Q: The target is a DinB-like domain-containing protein.

Target sequence: MNTFDDAVREWVSGAMSCYISDLSALTHEQLAASPAGHGRAAYDYSYEVAVVNDRIAQRMSGIEPEPWPFEGWMVCPDEYRDPEKISARVADSLEKILAAWDGLSAEDRMKPIETQNGTQYPVGMMHFASMHTMYHGGQLNLVQAMAGDLEVHWS

Starting minibinder sequence: SILEYLVEEALRFLIALAEELPDEENREEGLEIIERFQKDIAEADSLQEAFRVKFRYIKDMGYVVELDRIRREER

The predicted pose of the binder on its target:
């Protein structure tokens, strides 16, 4: 494995580690709440992070995922609407995507894979996985900020 | 090169998010994030710094997009 491949791997593991840390700072009530009654609950987009990572791991392993099962935004199943369970679900998806990446040779990481979403590269898939996680990390940060704002402003 | 490809993919990701901001003031904030990303990523001198730049600005965009969604519903 070369320095570039190690860095790409660390982009995903680093982004996910930060995401899981931010998740652990939130209570069930914060994770379940729709921000201002309109935003997505953190349970829902955290479950989406995990499902997207699982699907990327499948594609890198040569398996076309089943079609996206929802019309509209993903809703976290009741099974995972618990702070420890959602964190474990996200961590499991990280293990799967890293295992799929580690299973590729350095040569194969740079070769195109044909998917239902078009031609994609394993390095591009890791790049997207990290960006998707980072994006939702920003949403988590807003949840944290609103909890602090609500306590200060409502007193 | 592969690095150029990855930078272009990050840029497309950020642009797609900024284009979903219907309010002109919030779209300008998204475009400022994109401008800062372009400047900082061009100056990054290591893969670790490239990660930090990517991490910072994509998270910032996620925060702005979510804040805009909330503000629209309150208006």
């Amino acid at each position: 494995m070369n320095t570039f491949d190690d860095a790409v791997r660390e982009w995903v593991s680093g982004a996910m580690s930060c995401y899981i840390s931010d998740l652990s700072a939130l209570t069930h009530e914060q994770l379940a709440a729709s921000p201002a009654g309109h935003g997505r609950a953190a349970y829902d987009y955290s479950y989406e992070v995990a499902v997207v990572n699982d699907r990327i791991a499948q594609r890198m392993s040569g398996i076309e995922p089943e079609p996206w099962p929802f019309e509209g935004w993903m809703v976290c199943p009741d099974e995972y609407r618990d702070p420890e369970k959602i964190s474990a679900r996200v961590a499991d998806s990280l293990e799967k995507i890293l295992a799929a990446w580690d299973g590729l040779s350095a040569e194969d990481r740079m070769k195109p894979i044909e998917t239902q979403n078009g031609t994609q590269y394993p390095v591009g898939m890791m790049h997207f996985a990290s960006m998707h996680t980072m994006y939702h990390g920003g949403q988590l940060n807003l949840v944290q900020a609103m909890a602090g704002d609500l306590e200060v402003h409502w007193s | 090169s592969i690095l150029e490809y990855l930078v272009e993919e990050a840029l497309r990701f950020l642009i797609a998010l900024a284009e979903e901001l219907p309010d002109e003031e919030n779209r300008e904030e998204g475009l400022e994030i994109i401008e800062r990303f372009q400047k900082d990523i061009a100056e990054a001198d290591s893969l670790q710094e490239a990660f930090r730049v990517k991490f910072r600005y994509i998270k910032d965009m996620g925060y702005v997009v979510e804040l805009d969604r909330i503000r629209r519903e309150e208006r």

All structures and binding changes here are computed by a model, not measured. What does the binder mutation L47R, in helix 3, do?

A: It is expected to reduce affinity sharply. L47 rests against the target's F4 and A7, while arginine reaches only F4, and the binder's L6 and K54 lose hydrogen bonds. A charged side chain probably suits this nonpolar patch poorly.

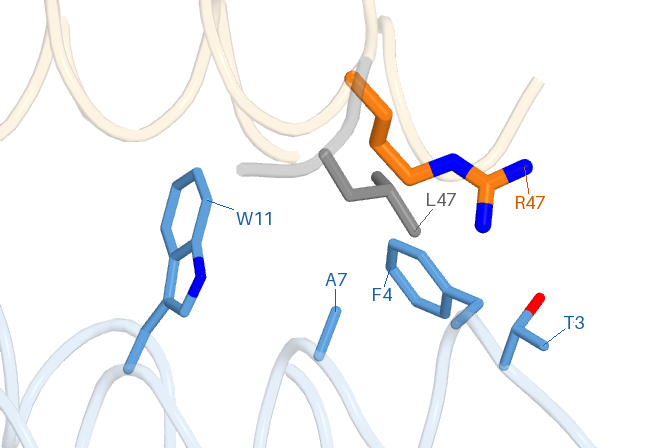
L47R, with the old side chain in gray, the new one in orange and target residues F4, A7 and W11 in blue. Only one of the repeated predictions is pictured each time, with dashes for its possible hydrogen bonds; only those that persist from model to model count as bonds in the text.

Q: What about I2M in helix 1 with Y63L in helix 3?

A: This variant is expected to be a weaker binder. M2 keeps the target's F4 and M110 and adds V123. Y63 lies across target residues G138, N141, L142 and A145, whereas leucine only grazes G138 and Q139. Losing the broad ring is the likelier cause, though the mutations are not separated.

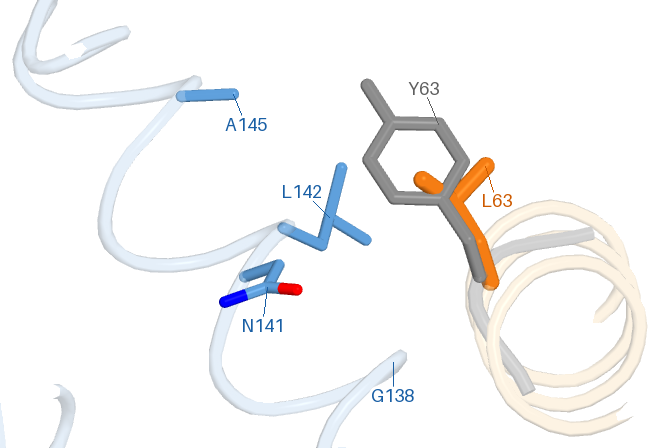
Y63L beside target residues G138, N141, L142 and A145.

Q: And F51M with K59M, both in helix 3?

A: Expected affinity falls steeply. F51 touches the target's W11, G14 and M134, while M51 meets E10 and W11. M59 stays against target M134 but, lacking lysine's charged amine, gives up a salt bridge to D22 and a hydrogen bond to N141. Either mutation could be responsible.

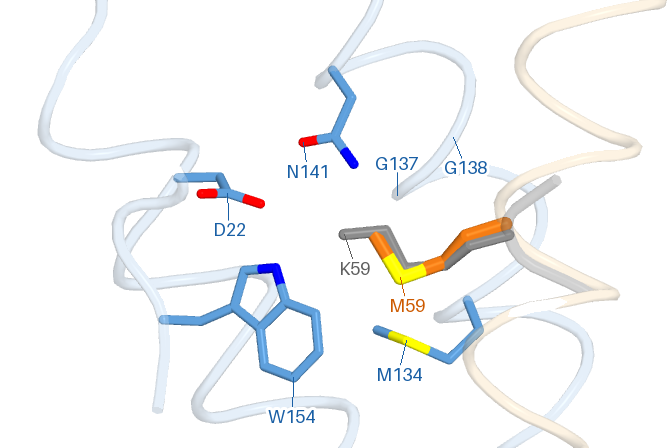
K59M among target residues D22, M134, G137 and N141.

Q: How do F51I and E73H fare together?

A: They are expected to make a much weaker binder. Isoleucine keeps only the target's W11, and binder helix 1 loses contacts with target F4 and V123. Near the binder's C-terminus, H73 meets target H38 as glutamate does, so suspicion falls on the shorter, branched side chain at 51.

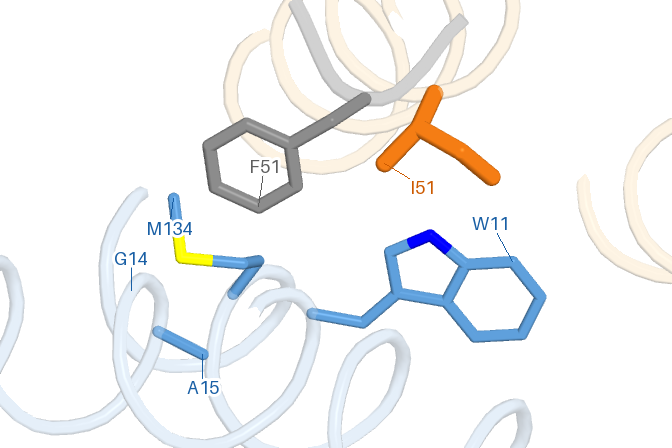
F51I with target residues W11, G14 and M134.

Q: What if the pair is F51L and E73A?

A: A large drop in affinity is again expected. A73 still touches the target's H38, while L51 holds W11 but lets go of G14 and M134. Hydrophobicity alone seems insufficient at 51, where a flat phenyl ring may be what spans the gap between target helices.

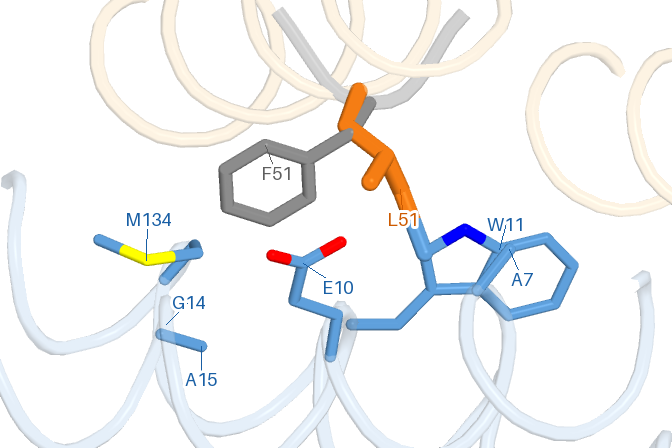
F51L near target residues W11, G14, A15 and M134.

Q: What does A10L do in helix 1?

A: It is expected to reduce affinity greatly. Alanine sits at the edge of the target's H127 and M131, and leucine makes fuller contact with M131. Contacts appear toward the end of binder helix 3, but the binder's L3 leaves target F4 and its F13 leaves target F128. The added bulk may wedge helix 1 out of place.

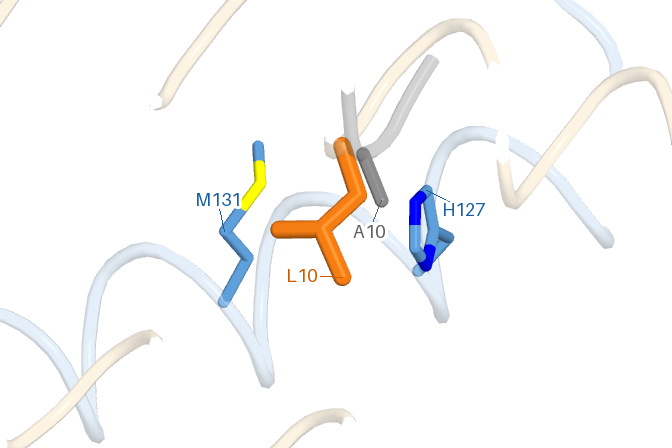
A10L facing target residues H127 and M131.

Q: How about L6A with K59G?

A: The variant is expected to bind far more weakly. The model cannot place it reliably, so its contacts are unknown. In the parent sequence, L6 in helix 1 nestles among the target's F4, W11, V123 and H127, and K59 bonds to target D22 and N141. Both mutations strip away side chain, and glycine also tends to destabilize helices.

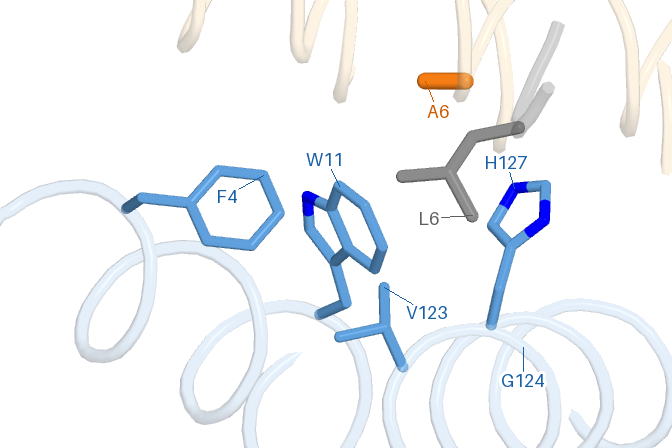
L6A with target residues F4, W11, V123 and H127.

Q: What happens with L3M and I70L, at opposite ends of the chain?

A: Together they are expected to reduce affinity. L3 touches the target's F4, but methionine finds no lasting partner. I70 fits against target P35, A36, L142 and M146, and leucine retains only P35. As leucine and isoleucine are the same size, branching may matter here, although L3M could share the blame.

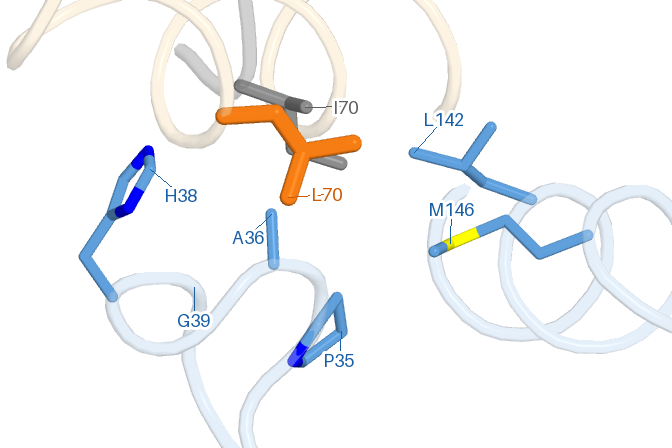
I70L beside target residues P35, A36, L142 and M146.

Q: And L6V with F51W?

A: A much weaker binder is expected. Valine keeps the target's W11 but loses F4, V123 and H127. Tryptophan keeps target W11 and G14 but misses M134, like the other replacements for F51. Plausibly valine is too short and tryptophan too bulky for a close fit.

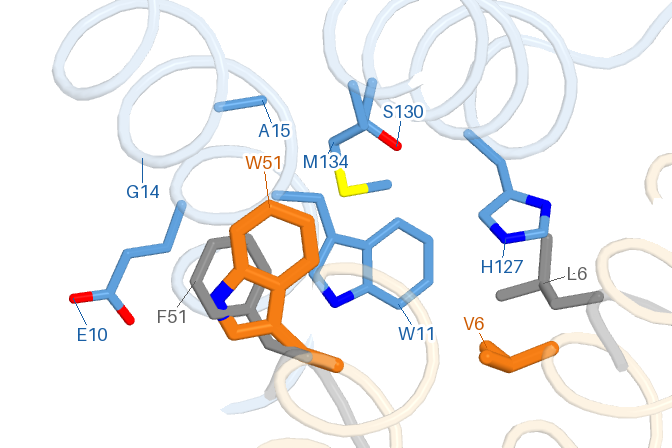
L6V and F51W with target residues W11, G14, H127 and M134.

Q: What comes of L17N in helix 1 with G62M in helix 3?

A: Affinity is expected to drop substantially, and no dependable binding arrangement emerges. L17 normally leans on the target's Y135, and G62 skims Y135, G138 and Q139. Asparagine removes a nonpolar partner for the tyrosine ring, while methionine may not fit where glycine sits.

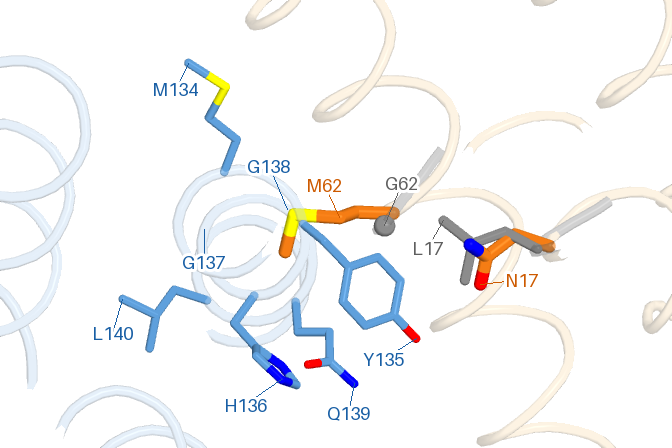
G62M and L17N laid onto the parent's pose, near target residues Y135, G138 and Q139.

Q: What about E66H alone, in helix 3?

A: This mutation is expected to weaken binding severely. E66 hydrogen-bonds to the target's Q139 and lies against L142. A rigid imidazole may be unable to match glutamate's flexible reach, but the variant's placement is too uncertain to show that.

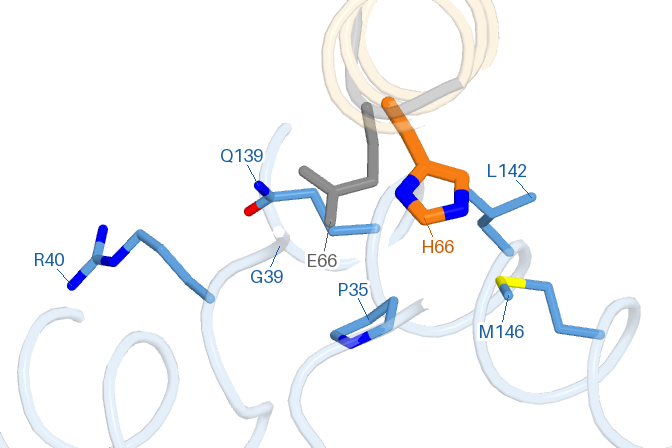
E66H laid onto the parent's pose, near target residues R40, Q139 and L142.

Q: What does Y63W do?

A: It is expected to enhance affinity, and this variant becomes the parent sequence. Tryptophan keeps the target's N141, L142 and A145, though not G138, and the binder's V65 gains target Y135. The larger ring probably covers this helical surface better. The gain comes even though the binder's L67 eases off target L142 and its K59 loses the salt bridge to target D22, which suggests that bridge is dispensable.

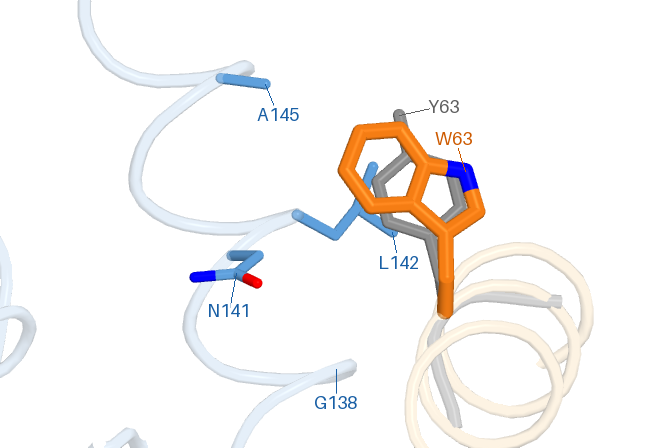
Y63W against target residues G138, N141, L142 and A145.

Q: With W63 in place, how do F51I and I70S fare?

A: The result is expected to be a far weaker binder. I51 keeps the target's W11 but loses M134, and the small, polar S70 merely brushes target P35 and A36, where isoleucine engages P35 and M146. Nonpolar contact thins toward both ends of helix 3, and both losses may contribute.

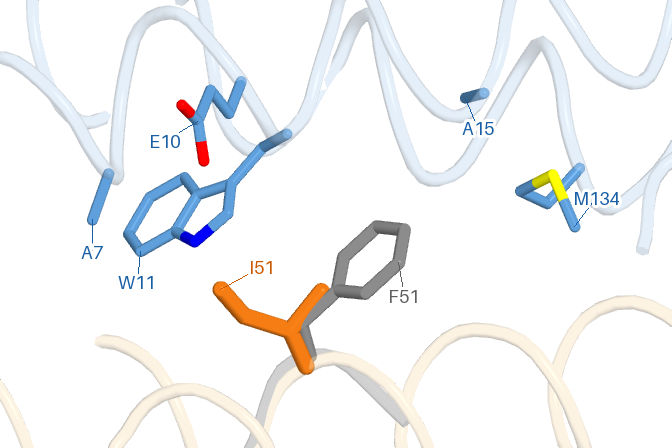
F51I among target residues A7, W11, A15 and M134.

Q: And L3I with L67Y?

A: Expected affinity is essentially unchanged, so neither mutation is kept. Isoleucine meets the target's F4 as leucine does, and position 67 in helix 3 has only glancing contact with target L142 either way. Both sites appear peripheral enough to accept these swaps.

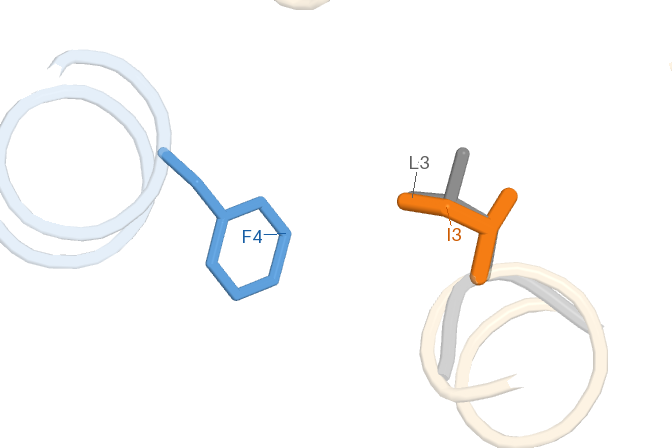
L3I next to target residue F4.

Q: What is the effect of K54M in helix 3?

A: It is expected to reduce affinity markedly. K54 hydrogen-bonds to the target's H127 and S130 and lies along M131 and M134. Methionine touches target Y135 instead, the whole binder shifts, and its L6 and F51 lose target W11 and M134, respectively. A polar tip at 54 seems to help hold the binder in register.

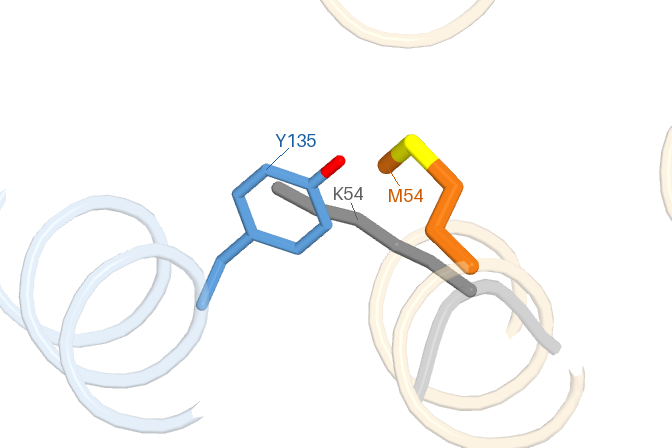
K54M near target residue Y135, with the old binder laid onto the new pose.

Q: What about L6A by itself?

A: Binding is expected to be much weaker. Alanine retains the target's W11 but loses F4 and H127. The binder's Y5 and E9 move against H127, while its I2, L3 and F13 lose contacts. Leucine's bulk appears to seat helix 1, consistent with the earlier variants that shorten it.

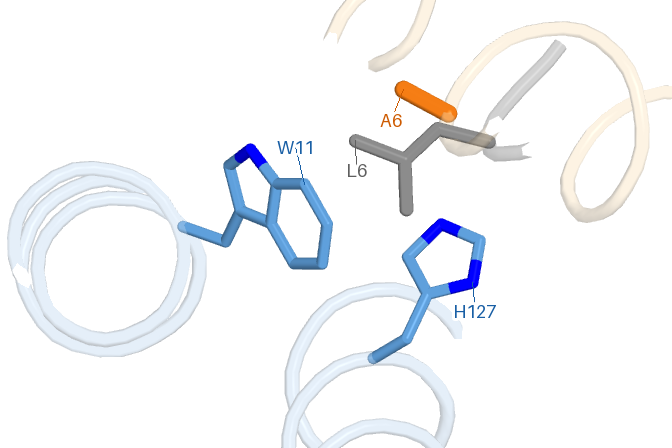
L6A near target residues W11 and H127, with the old binder laid onto the new pose.

Q: How does G62N fare?

A: A large loss of affinity is expected, with no trustworthy bound structure. G62 passes close to the target's Y135, G138 and Q139. Since variants with nonpolar methionine and polar asparagine both fare badly, lack of room is the simplest inference.

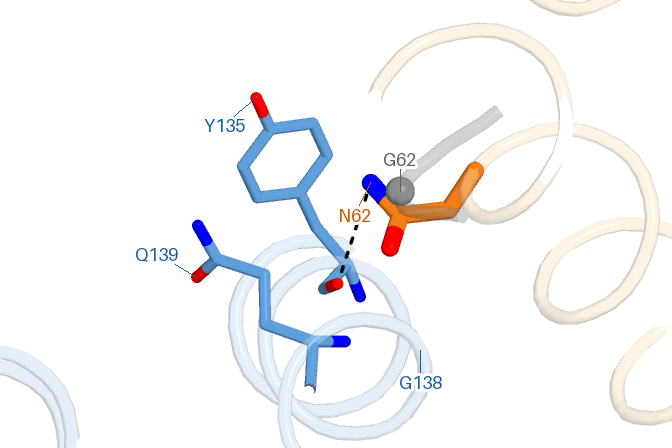
G62N beside target residues Y135, G138 and Q139.

Q: What happens with K54E and E66Q?

A: This variant is expected to be a stronger binder, and both mutations are kept. E54 preserves a hydrogen bond to the target's H127 and contact with M134, giving up S130 and M131 but adding W11. Q66 stays against target Q139 and L142, and its hydrogen bond moves from Q139 to the backbone of R40. The binder's L47 and A50 also gain contacts with target W11, though L6 loses its backbone hydrogen bond to H127. Hydrogen bonding thus seems to matter more than positive charge at 54, but neither mutation can be credited alone.

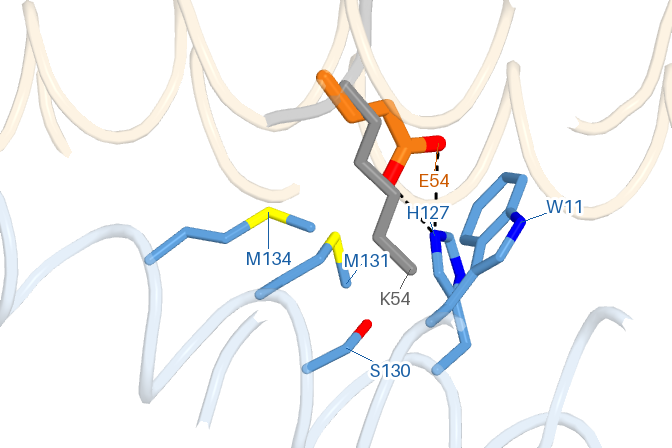
K54E among target residues W11, H127, S130, M131 and M134.

Q: Which design comes out best overall?

A: The one carrying K54E, Y63W and E66Q. It is expected to bind more strongly than the starting design, and its interface is predicted with confidence.

Final sequence: SILEYLVEEALRFLIALAEELPDEENREEGLEIIERFQKDIAEADSLQEAFRVEFRYIKDMGWVVQLDRIRREER

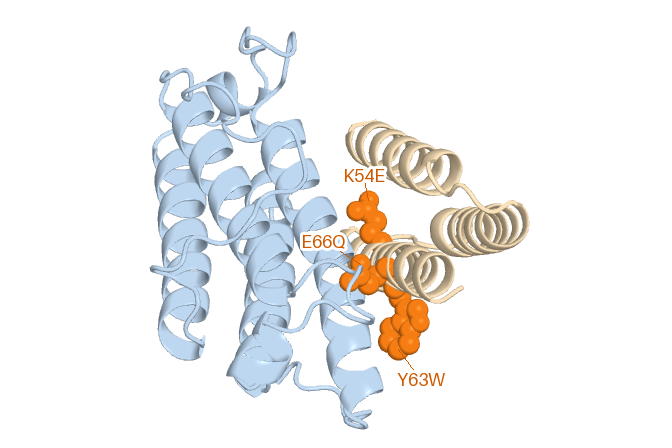
The final complex, with the target in pale blue, the binder in pale orange and the side chains of E54, W63 and Q66 as orange spheres.

Q: What does this target want from a binder?

A: The predictions favor a largely nonpolar face on helices 1 and 3, with closely matched shapes. That means leucine at 6 against the target's F4, W11 and H127, phenylalanine at 51 spanning target W11 and M134, tryptophan at 63 over target N141, L142 and A145, and isoleucine at 70 by target P35 and M146. The evidence for 51 and 70 comes only from paired mutations. The binder's F13, F55 and I58 also line the interface, but no variant tests them.

They also favor flexible hydrogen-bonding side chains: glutamate at 54 toward target H127, glutamine at 66 toward the backbone of target R40 and, less certainly, lysine at 59 toward target N141.

They disfavor enlarging the binder's A10 or G62, shortening L6, replacing F51, and placing arginine at 47, methionine at 54 or histidine at 66.